Scientist: The target is thiosulfate sulfurtransferase from Campylobacter, possibly a single domain of it. Its site combines a helical patch with neighboring strand and loop residues, and the binder is a nanobody.

Target sequence: MNIPNNHIVDIRRPSEWMEFGVLEGSKLITFENLNGKINPMFLPLIEQNFKKDDEIVLMCHTALRSKAAMKFLQEKGYSNVKDIKGGAYYFEKMGAKFMPYSGE

Starting nanobody: QWQLVESGGGLVQAGGSLRLSCTASGFTFSKHIIGWYRQTAGNEREWVAFIISSGTSYYADSVKGRFTISRDNAKNTVYLQMNSLKPEDTAVYYCAATFGDGYRLSWGQGTPVTVSS

A model of the two together, with the target as the first chain:
Amino acid sequence: MNIPNNHIVDIRRPSEWMEFGVLEGSKLITFENLNGKINPMFLPLIEQNFKKDDEIVLMCHTALRSKAAMKFLQEKGYSNVKDIKGGAYYFEKMGAKFMPYSGE
Amino acid sequence: QWQLVESGGGLVQAGGSLRLSCTASGFTFSKHIIGWYRQTAGNEREWVAFIISSGTSYYADSVKGRFTISRDNAKNTVYLQMNSLKPEDTAVYYCAATFGDGYRLSWGQGTPVTVSS
Repeated sequence: MNIPNNHIVDIRRPSEWMEFGVLEGSKLITFENLNGKINPMFLPLIEQNFKKDDEIVLMCHTALRSKAAMKFLQEKGYSNVKDIKGGAYYFEKMGAKFMPYSGE
Repeated sequence: QWQLVESGGGLVQAGGSLRLSCTASGFTFSKHIIGWYRQTAGNEREWVAFIISSGTSYYADSVKGRFTISRDNAKNTVYLQMNSLKPEDTAVYYCAATFGDGYRLSWGQGTPVTVSS
């Protein structure tokens, strides 16, 4: 799969970005906070970065979070939302370079 | 230095209105998500409203229909029109600007709002 990194939305939590690193050029936008509630900034940041028909590829460690985020965006009119089978592990397996994230 | 300065807070009776202002300096206002949070004593700041660079507005469920966020890019100012105020709206209101990941925020000093019953 040839997916530009700037089409990738990393929906993991900041603690996961700090622990495992991030794909350079991907958009870092947490979908679900630790309390299970949707991050109120998720939709505003998606709308700021993407048009409704743009390709959006969701990246997460769990299929549950990425499926929920995909359904959420589809309900908001985003027509080209995908998740990657295997999530972040797919990109690691394909040799993608993960960069440190400091949170500062 | 980037600065956000809030104004317009005060004491108001329930059912009343207030208009909060947030003026930005030191950054390109038109390229940021700007919004309002509020905080009561002993609690975390809670999201109230955001406006993105295109002008689209987002509201917390607790304020929908009562609050309206707007922006004036020429004045580097965001407004929060608060109508039909309730005692539970009592809080310190903070203006915030977000960059990129929504995790990093720049904050104003806060403006207190008290809604008496």

Colleague: Every structure and binding outcome here is a computational prediction, not a measurement. Numbering runs sequentially along each chain, without an antibody scheme.

Scientist: True or false: I52R would cost the starting design some binding.

Colleague: True, binding is predicted to fall. In the binder's CDR2, Ile52 rests against the target's Pro44 and Glu47. With arginine, the model cannot place the binder reliably. A long, charged side chain may fit poorly against this helix.

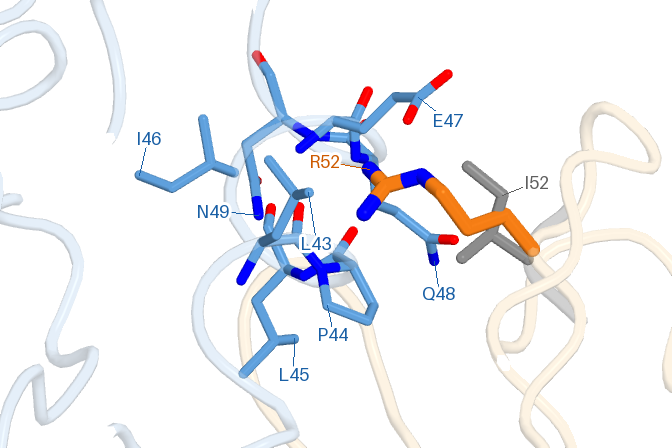
I52R is laid onto the earlier pose near target Pro44, Glu47 and Gln48, with the old side chain gray, the new one orange and target residues blue. Here and below, any dashes link polar atoms that lie close in one sampled model; the text follows the consensus of the predictions, so the two can differ.

Scientist: Does D101R retain, exceed or fall short of the starting design's binding?

Colleague: It exceeds it by a wide predicted margin and becomes the current lead. In CDR3, Asp101 touches the target's Leu28 and hydrogen-bonds to its Tyr101. Arginine keeps the Leu28 contact and bonds instead to the target backbone at Leu23 and Ser26, plus the Ser26 side chain. Its reach and multiple donors probably suit that loop's oxygens. The pose also shifts: binder Tyr103 gains target Leu45 and Asn49, and binder Ile52 gains Gln48, while binder Ile33 leaves Met41.

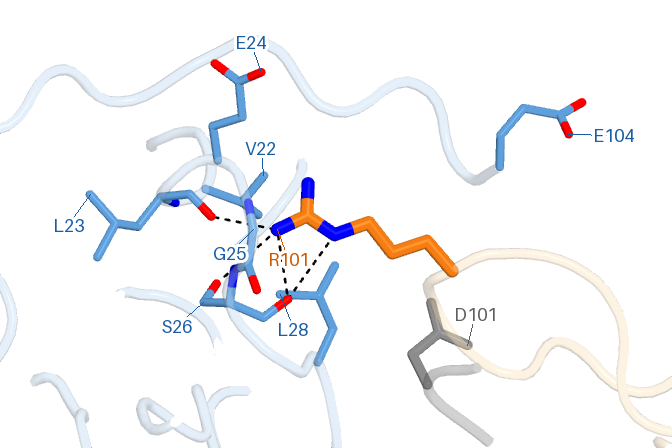
D101R is shown near target Leu23, Ser26 and Leu28, with the old binder laid onto the new pose.

Scientist: What is the effect of T98I on affinity?

Colleague: Predicted affinity decreases. Thr98 in CDR3 only grazes the target's Met41. Isoleucine presses against it, but the binder's Leu105 loses its own Met41 contact, so the added bulk may displace a useful neighbor.

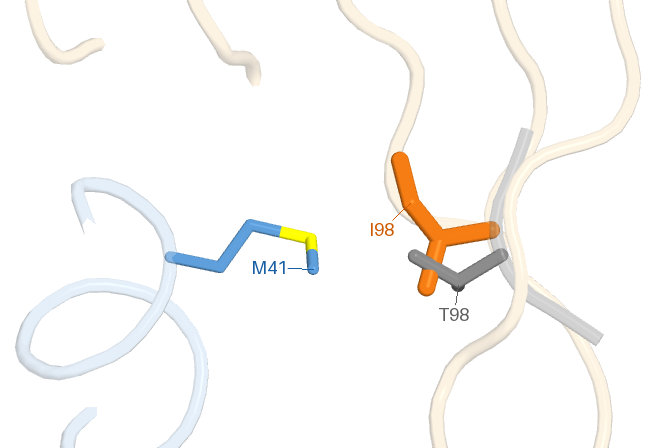
T98I is shown beside target Met41.

Scientist: Is binding lost with K31S?

Colleague: No, it's predicted to be preserved, and the current lead stays. Lys31 in CDR1 just brushes the target's Gln48. Serine makes a backbone hydrogen bond there, with no evident benefit.

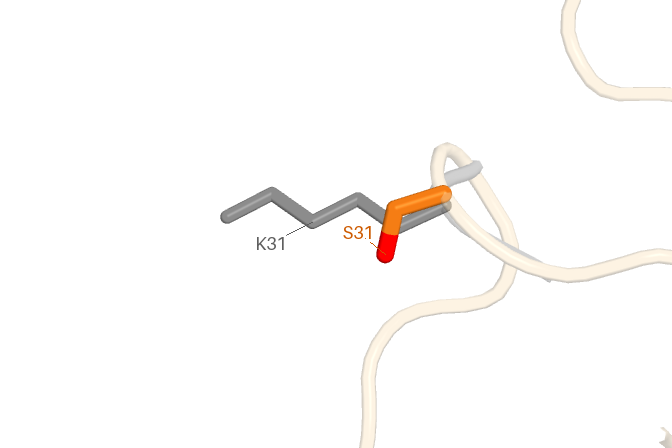
K31S is shown with no target residue close enough to draw.

Scientist: Relative to the current lead, is I52K a tighter or a looser binder?

Colleague: Looser, as modelled. Lysine hardly reaches the target's Pro44, Glu47 and Gln48, all of which isoleucine covers. Binder Ile33 also loses Pro44 and Gln48, and binder Ser53 loses its backbone bond to Gln48. Together with I52R, this suggests the spot prefers a compact, nonpolar side chain.

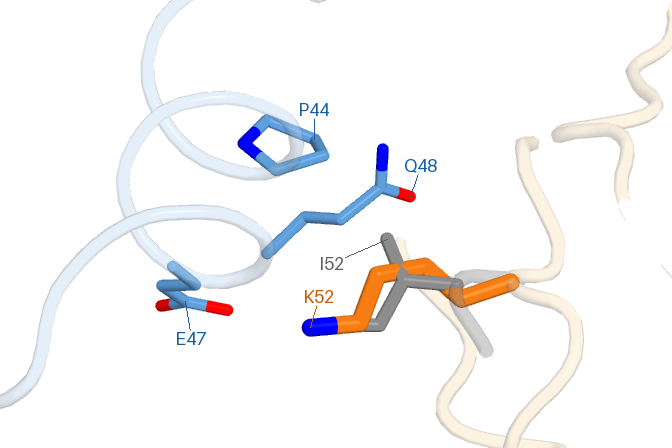
I52K is shown with target Pro44, Glu47 and Gln48.

Scientist: How would you describe the impact of F50I on binding?

Colleague: Negligible, by prediction, so it isn't kept. Phe50 in CDR2 lies against the target's Pro40 and Met41, whereas isoleucine meets Met41 and Pro44. Met41 also gains binder Ile33 and loses binder Leu105. It looks like an even trade of hydrophobic contacts.

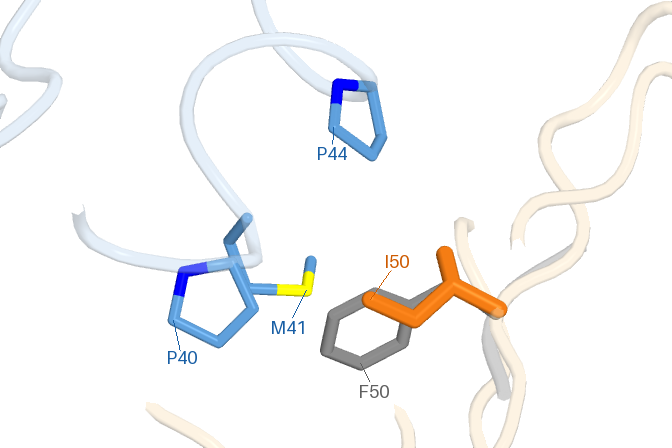
F50I is shown with target Pro40, Met41 and Pro44.

Scientist: True or false: R101N would cost the binder some binding.

Colleague: True, and the predicted loss is large. Arginine bonds to the target's Leu23 and Ser26, while the asparagine design has no trustworthy pose to inspect. Asparagine can donate hydrogen bonds too, but it is neutral and probably too short to do the same job.

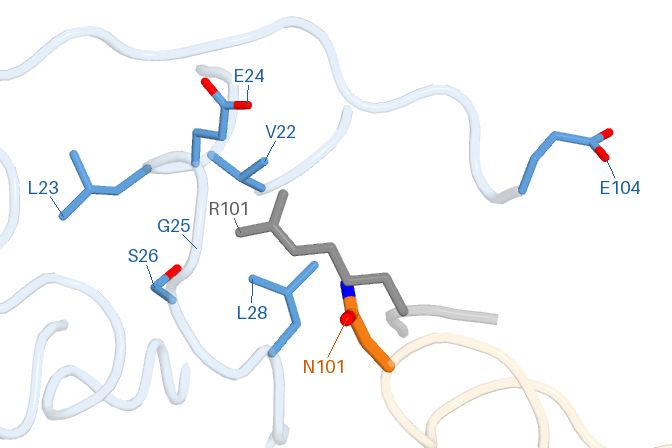
R101N is shown near target Leu23, Ser26 and Leu28.

Scientist: Does Y103T retain, exceed or fall short of the current lead's binding?

Colleague: It falls far short in the prediction. Tyr103 in CDR3 sits against the target's Ile29 and Leu45 and hydrogen-bonds to Asn49. With threonine, the binder's placement is uncertain. A small side chain presumably cannot supply both the ring's broad surface and a hydroxyl at that distance.

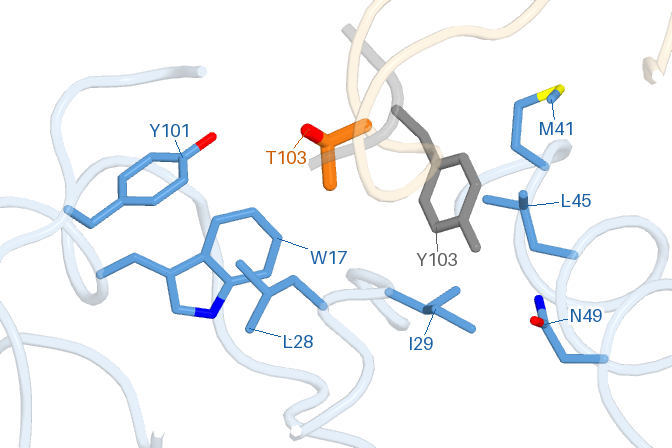
Y103T is shown near target Ile29, Leu45 and Asn49.

Scientist: What does I33L do to affinity?

Colleague: Computed affinity increases, making this design the current lead. Ile33 in CDR1 contacts the target's Pro44, Leu45 and Gln48; leucine exchanges Gln48 for Met41. The two side chains are the same size, so branching farther from the backbone may simply fit this hydrophobic patch better.

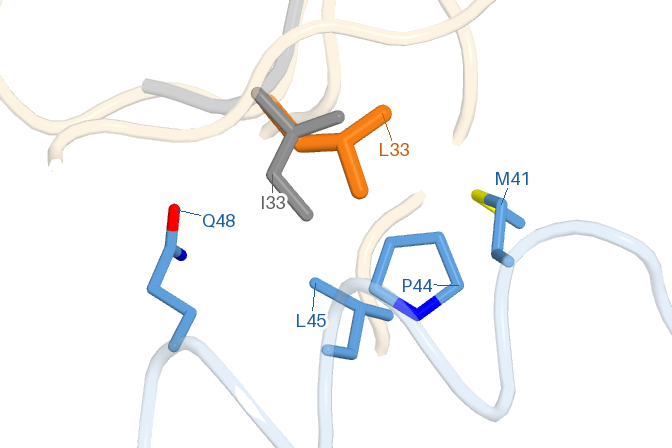
I33L is shown with target Met41, Pro44, Leu45 and Gln48.

Scientist: Is binding lost with H32R?

Colleague: No, a gain is predicted, and the edit joins D101R and I33L in the current lead. Histidine and arginine at this CDR1 position both merely skim the target's Gln48, so the contacts don't explain the improvement.

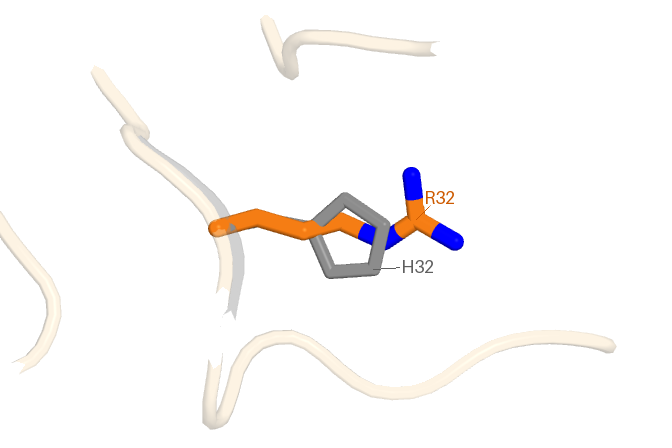
H32R is shown with no target residue close enough to draw.

Scientist: Is R101D tighter or looser than the current lead?

Colleague: It's expected to be looser. Aspartate gives up the target's Leu23, Ser26 and Leu28, instead touching and bonding to its Tyr101. Binder Tyr103 also loses Leu45 and Asn49. This undoes much of what D101R brings, suggesting that arginine helps position the rest of CDR3.

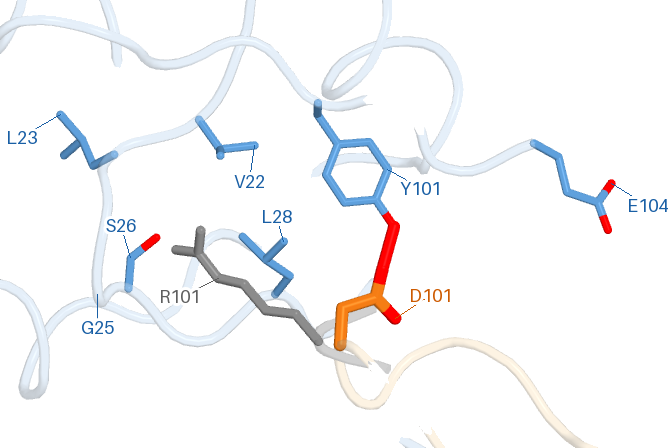
R101D is shown with target Leu23, Ser26, Leu28 and Tyr101.

Scientist: How would you describe the impact of K31H?

Colleague: Most likely negligible for predicted binding, so the binder keeps Lys31. Histidine, like lysine, makes only glancing contact with the target's Gln48. As with serine, the side chain seems to matter little at this edge of the interface.

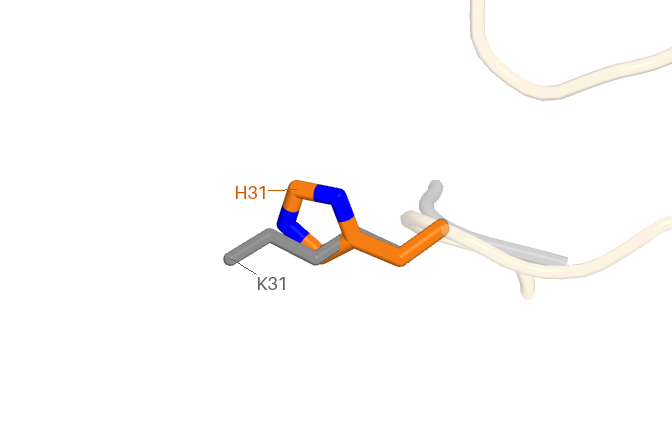
K31H is shown with no target residue close enough to draw.

Scientist: True or false: Y58F would cost some binding.

Colleague: False; modelled binding is retained, and the current lead stands. Tyr58 in CDR2 leans on the target's Leu43 and Pro44 and hydrogen-bonds to Glu47. Phenylalanine loses that bond but touches all three residues, so the hydroxyl appears dispensable.

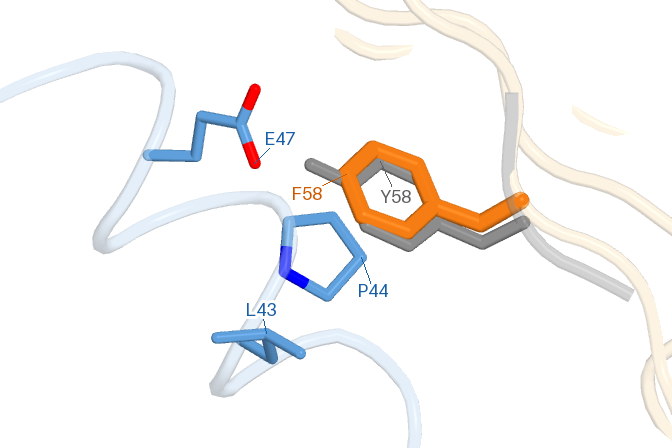
Y58F is shown with target Leu43, Pro44 and Glu47.

Scientist: Does T98S retain, exceed or fall short of the current lead's binding?

Colleague: It's predicted to retain it, and isn't carried forward. Threonine's faint contact with the target's Met41 gives way to no consistent contact with serine. The position apparently contributes little, and accepts a smaller side chain more readily than the bulkier isoleucine.

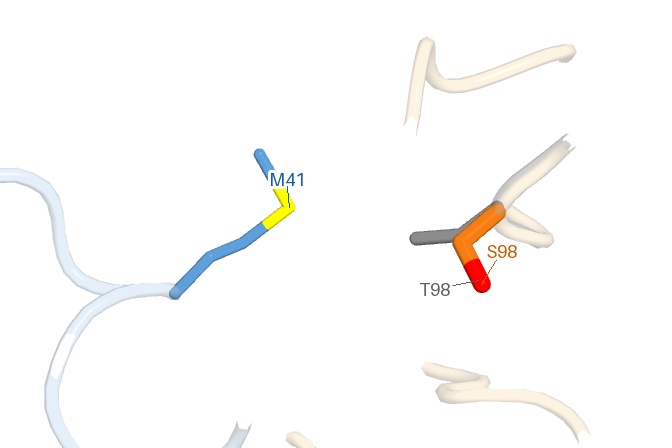
T98S is shown beside target Met41.

Scientist: What is the effect of Y58G on affinity?

Colleague: Predicted affinity drops sharply. Glycine keeps none of tyrosine's hold on the target's Leu43, Pro44 and Glu47, and binder Ser53 loses a hydrogen bond to Gln48. Since phenylalanine is tolerated, the missing ring is the likely cause, though glycine may also loosen the backbone.

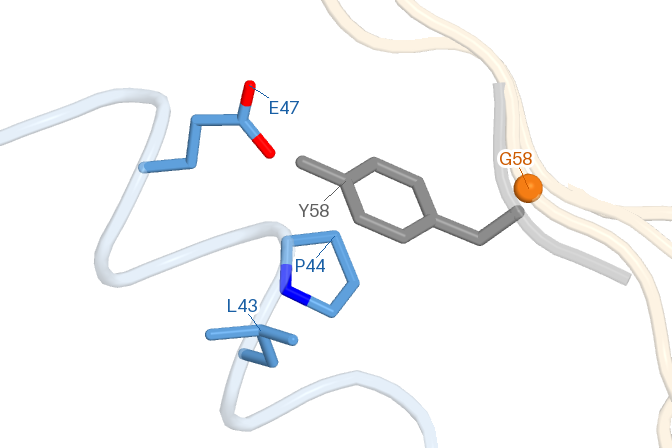
Y58G is shown with target Leu43, Pro44 and Glu47.

Scientist: Is binding lost with S53R?

Colleague: No, it's preserved in the prediction, leaving the current lead unchanged. Ser53 in CDR2 bonds to the target's Gln48 through both backbone and side chain. Arginine keeps the backbone bond, lies along Gln48 and bonds to that residue's backbone, apparently an equivalent arrangement.

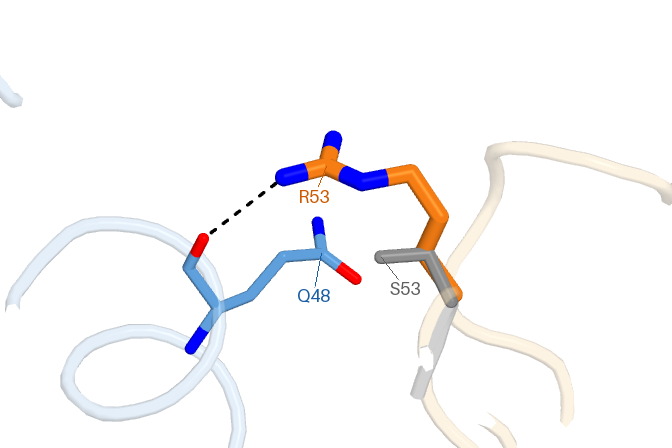
S53R is shown beside target Gln48.

Scientist: Which design ranks highest overall?

Colleague: H32R/I33L/D101R, which is predicted to bind far better than the start and has a confidently modelled interface.

Its sequence is: QWQLVESGGGLVQAGGSLRLSCTASGFTFSKRLIGWYRQTAGNEREWVAFIISSGTSYYADSVKGRFTISRDNAKNTVYLQMNSLKPEDTAVYYCAATFGRGYRLSWGQGTPVTVSS

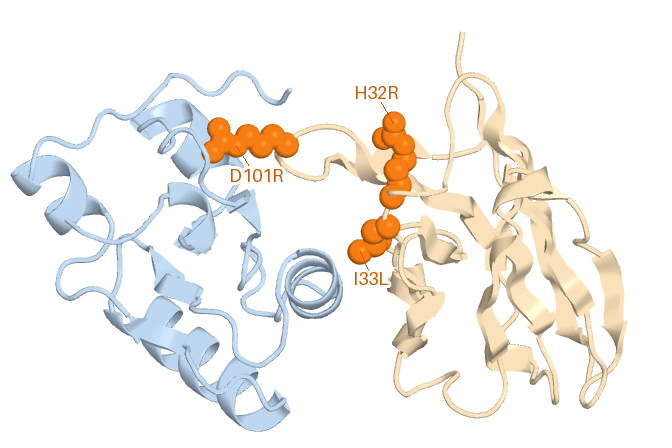
The whole final complex is shown with the target pale blue, the binder pale orange and the H32R/I33L/D101R side chains as orange spheres.

Scientist: So what does this target want from a binder?

Colleague: The predictions favor hydrophobic cover for the target's Pro40, Met41, Leu43, Pro44 and Leu45. On the binder, that means leucine at 33, isoleucine at 52, an aromatic ring at 58 and phenylalanine or isoleucine at 50, supported by Trp47 and Leu105. In CDR3, they favor Arg101 reaching the target loop at Leu23 and Ser26, and Tyr103 spanning the target's Ile29, Leu45 and Asn49. Binder Arg32 is preferred for reasons the contacts leave open. Serine or arginine at 53 can hold the target's Gln48, and position 31 accepts each residue tried.

They disfavor long, positively charged side chains at binder position 52, isoleucine's bulk at 98, short polar or acidic residues at 101, and removing the ring at 58 or 103.